Target, a serine/threonine protein phosphatase from Chthonomonas: MGYGLTVTYSGVWKVISASVAGTGHVRAGLPCQDAHDCLVLPRGLLLIAVADGAGSAQYGQLGASLAVESSLRFCAEQAEGLHEELQVQKHLIGGLCAARERLEHEAETQQVELRELACTLLLVAATPRFVAAAQIGDGTSVGLFPNDTLRTLTRPPQTEYVNETLFLTSSSSLEAAQFVFQPEAPWGIAVTTDGLQRLALKLPQGEPHAPFFLPLFRFAANTGSDSRQQLENFLRSPRIAERTDDDLTLVLAVRRCEPHGRTL

Starting design, a 76-residue minibinder: MKEVEKKVRIMILKESGKNYVWFFVETNDGRISAHGVEVKKVTNEKIVKLLKELLKKVKGVKSFEELQEKILKLKS

Backbone model:
């Protein structure tokens, strides 16, 4: 590694992510109800899952955790298909369905109403050729493309719309689902729960706020071994805490700057 | 760009005992936005009705982002 603006990478995805409990949950002695996980798989496949447990749900944190785990397991079992344009569409929707089915099973096991496991779910799959995203909820996914071009992959639903079908657990949840496919592979991906929405997006249009994302992508590209702690410190900073008391999740993924001489 | 050219693909999905008609709308740059609508029974009549409603909602969109917004408003 050298100092300066140029960094050389192996061409593999580098992922830095954190979830922190919101100040409201900390004051109440409650844990973070967001969940996330990522898988870096062969041939440049990246999977990201992020879920936000509903504050009104007794088991929202459990629901979020199970949704992330089950959707990623389902999608990873379909990994060969995720490299194919038509199959990725089917398998990401299938991931939402698998998570819903897992929560239905858990509600039966716990002998509670499904709504007590209420959560959102946002899934992203990226390959060297394309990116796709699907969600039930109001999370944000943003891709970084050549020339510092940012695009929102999935969009937060309109507020009026959101009040009716927000959760994976809702009776017609697939009608709340969004799906987006882009045939261009991003250089970076950022995924957030709604706690960061007002900082991350220019509302009401929902365009990505470049001064929020570009420094974060540069951080992800250049950081070393303590990167998770640095990200957690950012999420807990007074600047963020002044704007929101929600649980916060941020996943940053960048393609390593490959031997071909390209930099982020 | 004035109006975005669109191709529509339809997929029928049965999940957890419910029927969905999924519309995948591709713009000429290859980007796809998709939305599923729950139906009580899958019939040609219902699919045609939903397709006509979809085409009205997305008529004249000038960007992929506008398409994304409008496709989510399709209901059974």
């Amino acid at each position: 590694m050298g100092y300066g603006l140029t960094v050389t990478y192996s061409g593999v995805w580098k992922v830095i992510s954190a979830s922190v409990a919101g100040t409201g949950h900390v004051r109440a002695g409650l844990p973070c109800q967001d969940a996330h996980d990522c898988l870096v798989l062969p041939r440049g496949l990246l999977l990201i899952a992020v879920a936000d447990g509903a504050g009104s749900a007794q088991y929202g944190q459990l629901g979020a955790s199970l949704a992330v785990e089950s959707s990623l397991r389902f999608c990873a079992e379909q990994a060969e298909g995720l490299h194919e344009e038509l199959q990725v569409q089917k398998h990401l929707i299938g991931g939402l369905c698998a998570a819903r089915e897992r929560l239905e099973h858990e509600a039966e096991t716990q002998q509670v109403e499904l709504r007590e496991l209420a959560c959102t779910l946002l899934l992203v799959a990226a390959t060297p050729r394309f990116v796709a995203a699907a969600q039930i909820g109001d999370g944000t996914s943003v891709g970084l493309f050549p020339n510092d071009t940012l695009r929102t992959l999935t969009r937060p639903p309109q507020t009026e719309y959101v009040n009716e079908t927000l959760f994976l657990t809702s009776s017609s949840s697939l009608e709340a689902a969004q799906f987006v496919f882009q045939p261009e592979a991003p250089w970076g991906i950022a995924v957030t729960t709604d706690g960061l929405q007002r900082l991350a997006l220019k509302l009401p249009q929902g365009e990505p706020h470049a001064p929020f994302f570009l420094p974060l992508f540069r951080f992800a590209a250049n950081t070393g071994s303590d990167s998770r702690q640095q990200l957690e410190n950012f999420l807990r900073s007074p600047r963020i805490a002044e704007r929101t008391d929600d649980d916060l999740t941020l996943v940053l993924a960048v393609r390593r700057c490959e031997p071909h001489g390209r930099t982020l | 760009m004035k109006e975005v050219e669109k191709k529509v693909r339809i997929m029928i999905l049965k999940e957890s005992g419910k029927n969905y008609v999924w519309f995948f709308v591709e713009t000429n740059d290859g980007r796809i936005s998709a939305h599923g609508v729950e139906v009580k029974k899958v019939t040609n009549e219902k699919i045609v009705k939903l397709l006509k409603e979809l085409l009205k909602k997305v008529k004249g969109v000038k960007s992929f982002e506008e398409l994304q917004e409008k496709i989510l408003k399709l209901k059974s």

The site spans a target helix bearing Gln89, Ile93, Cys97, Glu101 and Glu104, a helical stretch around Leu174, and the strand from Ala177 to Gln182. The binder lays a three-stranded sheet against it, with its second helix alongside. All structures and binding effects here are computed, so experiments might show something different.

## Round 1

Q: The binder's Arg31, on strand 3, packs against target Gln182 near the like-charged Arg151, while its Lys75, on helix 2, grazes target Tyr161 and Glu175. What does R31F/K75F do?

A: The variant is predicted to bind far worse, with no reliable pose. Phenylalanines may suit these polar surroundings poorly, though either mutation could be responsible.

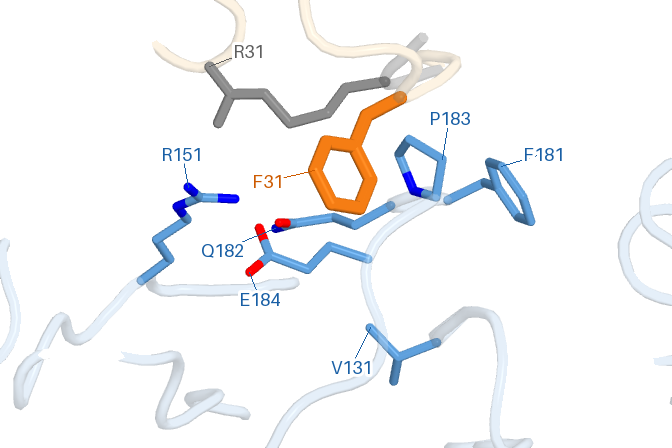
R31F laid onto the earlier pose near target Arg151 and Gln182, with the old side chain gray, the new one orange and target residues blue. Only one of the repeated predictions is pictured each time, with dashes for its possible hydrogen bonds; some don't hold up in repeat predictions, and the text doesn't count them.

## Round 2

Q: Binder Ser16, in a loop, brushes target Glu101 and Glu104. Binder Ile32, on strand 3, packs on target Phe181 and shares a backbone hydrogen bond with it. How does S16K/I32L fare?

A: Predicted binding is much worse. Lys16 forms a salt bridge with target Glu104, and Leu32 adds packing on target Phe179, but binder Arg9 and Phe24 lose hold of target Gln89 and Ile93. Those losses may outweigh the gains.

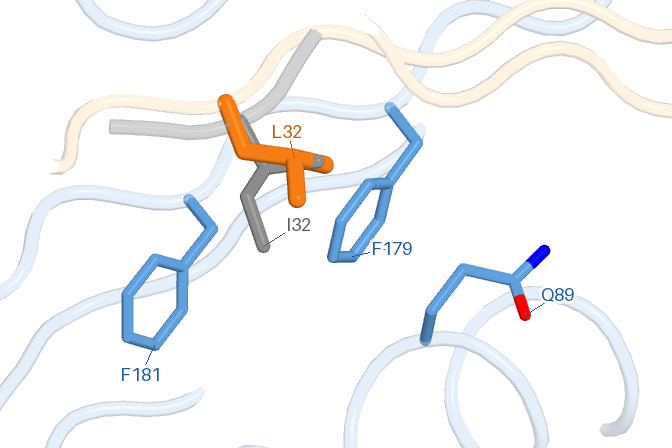
I32L beside target Gln89, Phe179 and Phe181.

## Round 3

Q: Binder Glu15, on strand 1, rests on target Cys97 near the like-charged Glu101, and binder Ile32 lies against target Phe181. What follows from E15Y/I32A?

A: This pair is also predicted to bind far worse. Tyr15 packs on target Phe74, Cys97 and Ala98, and the pose shifts. Ala32 keeps the backbone bond but loses the packing, so excess bulk at 15, too little at 32, or both may be the cause.

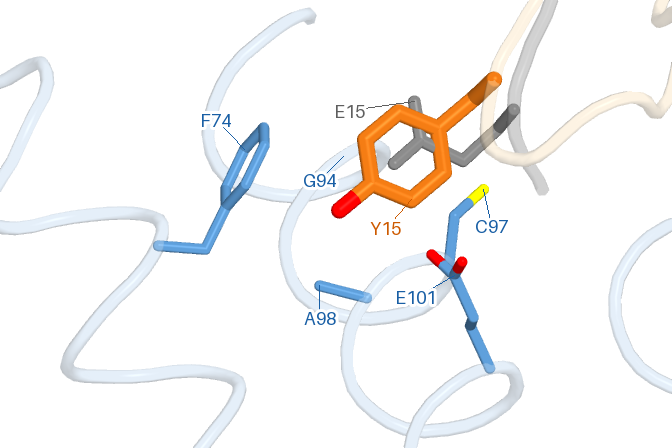
E15Y near target Phe74, Cys97 and Ala98, with the old binder laid onto the new pose.

## Round 4

Q: On strand 3, binder Ala34 packs on target Phe179 and bonds to its backbone, while binder Lys75 has only glancing contacts. What about A34R/K75R?

A: The design is predicted to bind much worse and finds no dependable pose. Arginine may be too long for position 34, where the backbones meet.

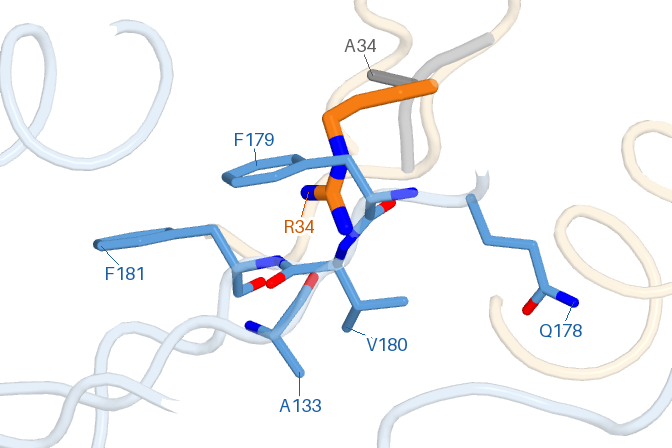
A34R laid onto the earlier pose near target Gln178 and Phe179.

## Round 5

Q: Binder Arg9, on strand 1, hydrogen-bonds to target Gln89. Binder Lys18, on strand 2, bonds to the backbone of target Ser171 near the like-charged Arg100. Where does R9I/K18Y lead?

A: It is predicted to bind worse. Ile9 only skims target Leu86, and Tyr18 makes no lasting contact. The lost hydrogen bonds are the likely cost.

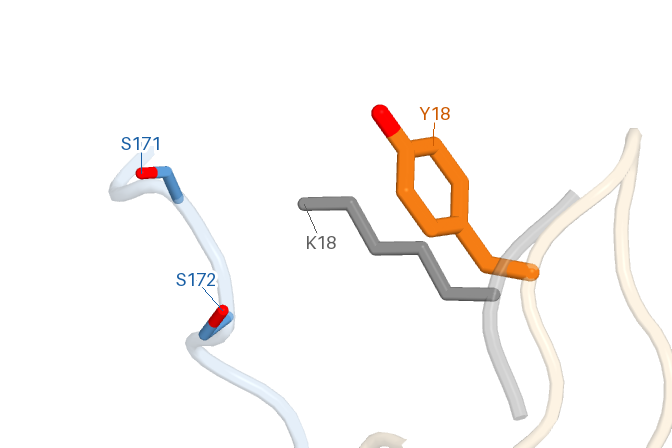
K18Y near target Ser171 and Ser172.

## Round 6

Q: Binder Asp29, in a loop, grazes target Pro183, and binder Ile32 still sits on target Phe181. What does D29T/I32V bring?

A: The variant is predicted to bind better and becomes the best design so far. Thr29 remains peripheral, while Val32 keeps its hold on target Phe181 and adds Gln89. Binder Met11 now packs on target Lys90, and binder Ser16 hydrogen-bonds to target Glu104. Valine, unlike leucine or alanine, keeps isoleucine's strand-friendly beta branch, which may help, though neither mutation is tested alone.

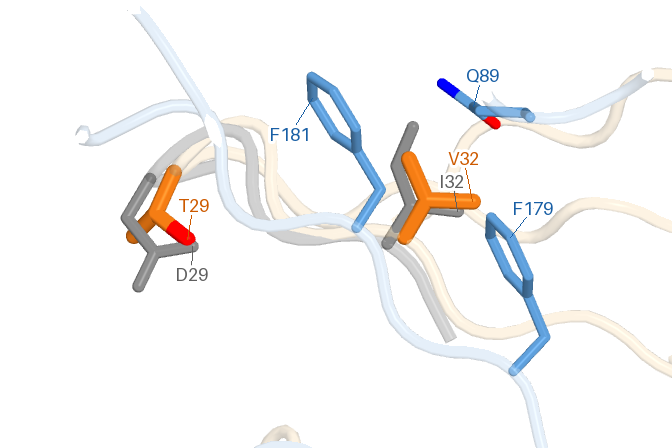
I32V and D29T, with target Gln89, Phe179 and Phe181.

## Round 7

Q: With D29T/I32V in place, binder Glu15 packs on target Cys97 and Leu174, close to Glu101 and Glu104. Binder Gly36, on strand 3, brushes target Leu174 and Glu175. How does E15S/G36A compare?

A: Predicted binding is better again, and both mutations carry forward. Ser15 still touches target Cys97, Ala36 stays in light contact, and binder Leu72 regains the packing on target Gln178 that it lost in round 6. Serine plausibly relieves charge repulsion without adding bulk, while alanine may steady the strand.

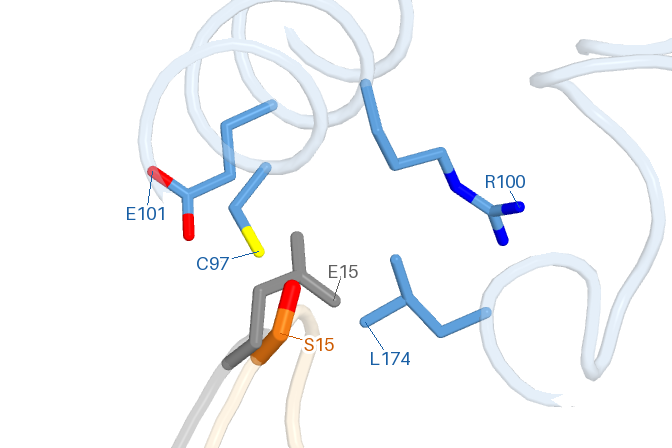
E15S among target Cys97, Arg100, Glu101 and Leu174.

## Round 8

Q: Binder Trp22, on strand 2, covers target Ile93, Leu174 and Ala177. Binder Gly30, on strand 3, grazes target Phe181 and Pro183. What happens with W22L/G30L?

A: No reliable pose emerges, and the design is predicted to bind far worse. Leucine probably cannot span the hydrophobic patch as tryptophan does, and it may also strain position 30.

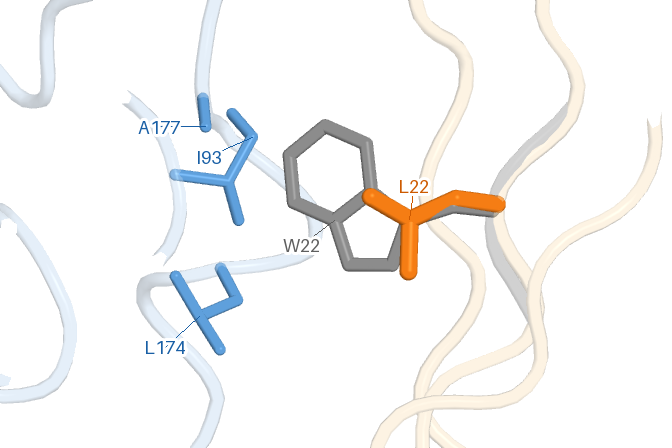
W22L laid onto the earlier pose by target Ile93, Leu174 and Ala177.

## Round 9

Q: Binder Leu13, on strand 1, lightly meets target Ile93, Cys97 and Leu174. Binder Arg31 now packs on target Gln182 and Pro183, still near Arg151. What comes of L13W/R31W?

A: The pair is predicted to bind worse. Trp13 packs on target Lys90, Gly94 and Cys97, and Trp31 on target Arg151, Gln182 and Pro183, while binder Met11 loses target Ile93. The contacts do not clearly explain the decline.

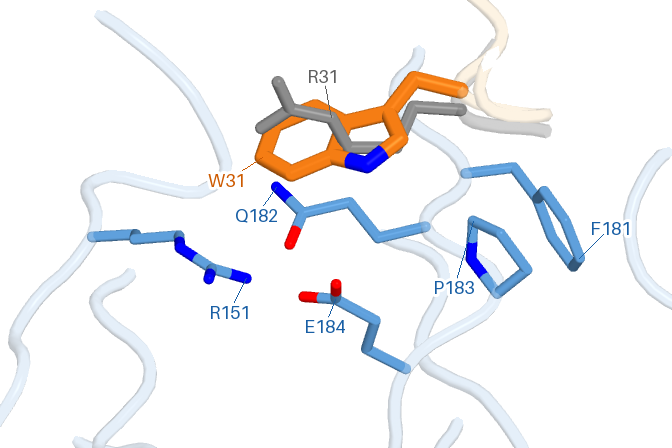
R31W beside target Arg151, Gln182 and Pro183.

## Round 10

Q: Binder Tyr20, on strand 2, lies against target Leu174 and Glu175, and binder Glu69, on helix 2, brushes target Arg155. What does Y20M/E69D do?

A: Much worse binding is predicted, without a settled pose. A flexible methionine may be a poor substitute for the flat ring at 20.

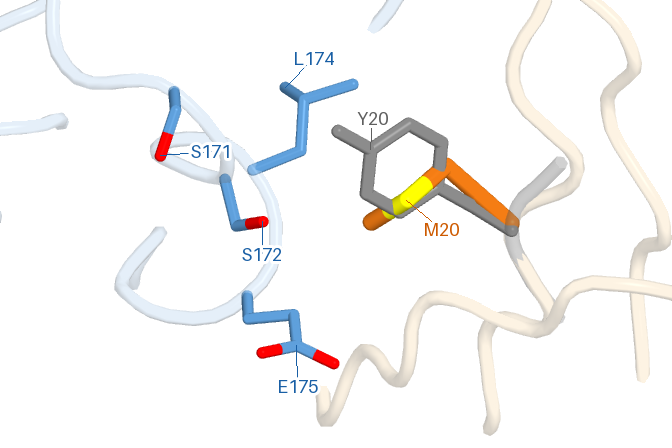
Y20M laid onto the earlier pose near target Leu174 and Glu175.

## Round 11

Q: Binder Tyr20 rests on target Leu174 and Glu175, and binder Ala34 on target Phe179. How does Y20K/A34Q fare?

A: It is predicted to bind far worse, and its placement is uncertain. The ring at 20 is gone again, and glutamine, like arginine earlier, may crowd the hydrophobic space at 34.

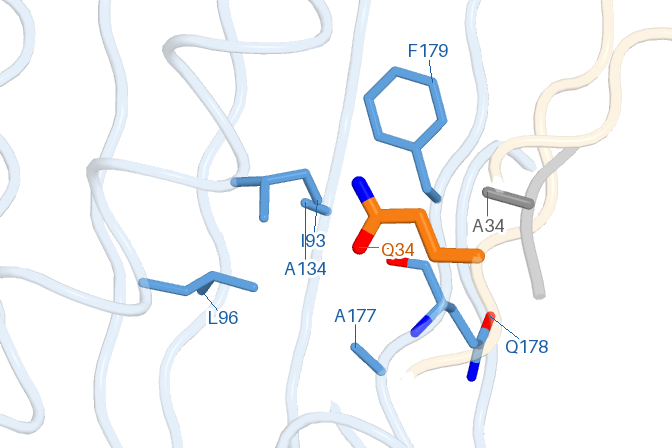
A34Q laid onto the earlier pose near target Ile93, Ala177 and Phe179.

## Round 12

Q: Binder Leu13 skims target Ile93, Cys97 and Leu174, while binder Leu72, on helix 2, packs on target Gln178. What about L13P/L72V?

A: Predicted binding is far worse, with no trustworthy pose. Proline lacks a backbone amide hydrogen and may disrupt strand 1, and valine is less suited to a helix than leucine.

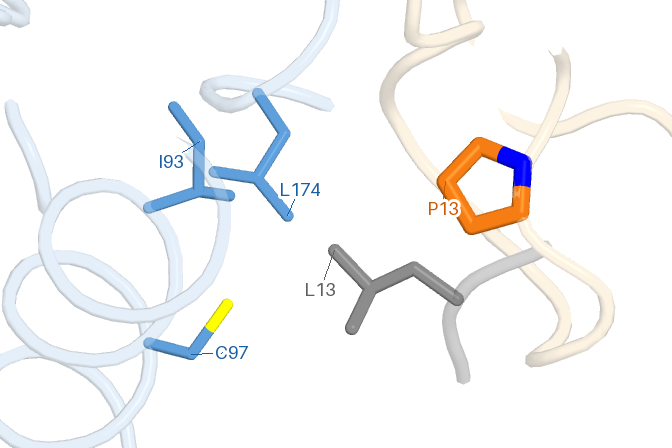
L13P laid onto the earlier pose near target Ile93, Cys97 and Leu174.

## Round 13

Q: Binder Ser15 touches target Cys97, and binder Lys18 now only grazes target Ser171 and Ser172. Where does S15N/K18D lead?

A: The variant has no convincing pose and is predicted to bind much worse. Asparagine may be too large at 15, or Asp18 may be repelled by this acidic part of the target.

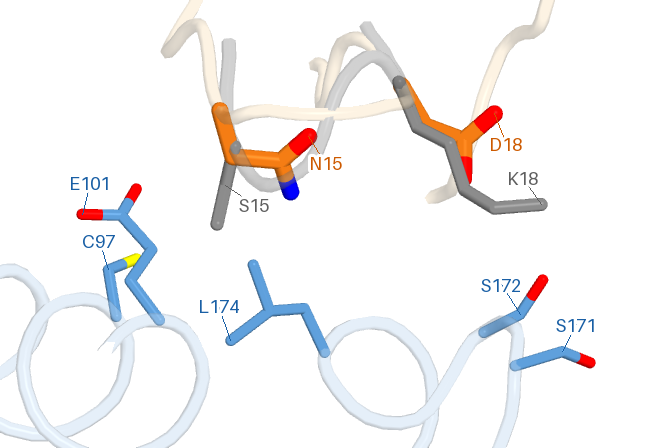
S15N and K18D laid onto the earlier pose near target Cys97, Glu101, Ser171 and Ser172.

## Round 14

Q: Binder Trp22 spans target Ile93, Leu174 and Ala177, and binder Arg31 meets target Gln182 and Pro183. What follows from W22I/R31Y?

A: This design is predicted to bind far worse, with no firm pose. Since a ring at 31 still allows a pose in round 9, losing Trp22 is the likelier cause.

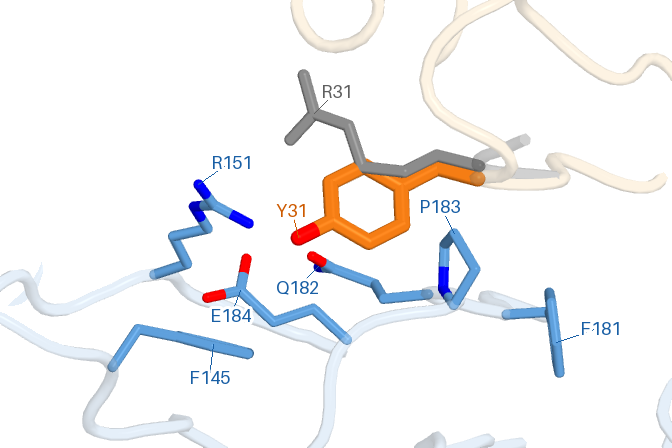
R31Y laid onto the earlier pose near target Arg151, Gln182 and Pro183.

## Round 15

Q: Binder Gly30 brushes target Phe181 and Pro183, next to binder Arg31 on target Gln182 and Pro183. What does G30A/R31L bring?

A: Again the prediction is much worse binding and no reliable pose. Position 30 may need glycine's backbone freedom, or 31 may prefer a long polar side chain.

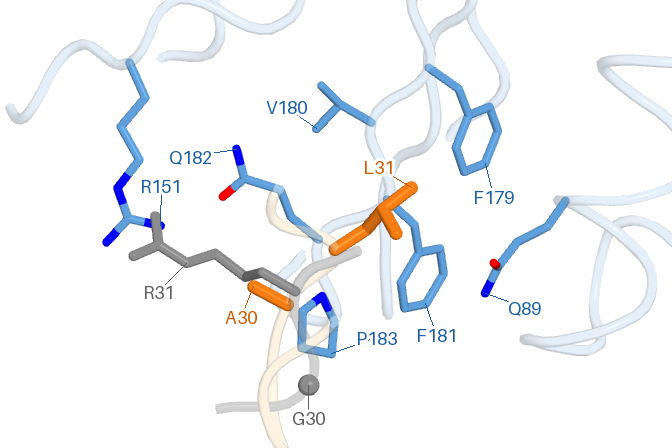
R31L and G30A laid onto the earlier pose near target Arg151, Phe181, Gln182 and Pro183.

## Round 16

Q: Binder Phe24, on strand 2, packs on target Ile93 and Phe179, and binder Phe64, on helix 2, grazes target Val180. What happens with F24E/F64V?

A: The pair is predicted to bind far worse and yields no dependable pose. Burying glutamate against hydrophobic residues is probably costly, and Val64 may also loosen the binder's fold.

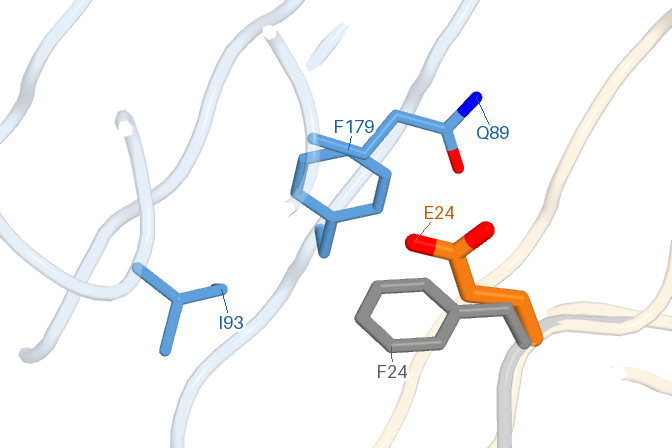
F24E laid onto the earlier pose near target Gln89, Ile93 and Phe179.

## What the target wants

The best design overall comes from round 7. It carries E15S/D29T/I32V/G36A and is predicted to bind better than the start, with a confidently modelled interface.

Final sequence: MKEVEKKVRIMILKSSGKNYVWFFVETNTGRVSAHAVEVKKVTNEKIVKLLKELLKKVKGVKSFEELQEKILKLKS

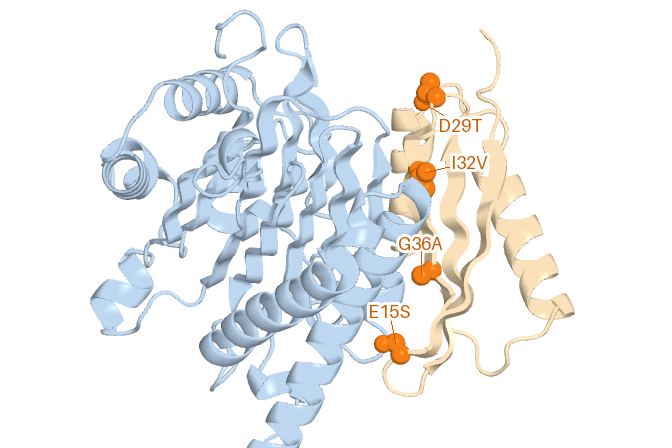
The final complex, with the target pale blue, the binder pale orange and side chains that differ from the start as orange spheres.

Because the mutations come in pairs, preferences at single positions are inferences. The predictions favor aromatic binder residues Tyr20, Trp22 and Phe24 over the hydrophobic patch of target Ile93, Leu174, Ala177 and Phe179. Along the target's strand, they favor a compact, beta-branched Val32 backbone-bonded to target Phe181, and a small Ala34 against target Phe179.

Around the edge, the favored binder has a small, neutral Ser15 by target Cys97, with hydrogen bonds from Arg9 to target Gln89, Ser16 to target Glu104, and Glu38 to target Ser172. Binder Met11 packs on target Lys90 and Ile93, and binder Leu72 and Lys75 hold target Ala176 to Gln178.

The predictions argue against removing the binder's central rings, enlarging positions 30 or 34, putting proline in strand 1, or placing negative charge by target Glu101 and Glu104. They also favor keeping binder Arg31 despite the nearby target Arg151, since every design with a hydrophobic or aromatic replacement there is predicted to bind worse.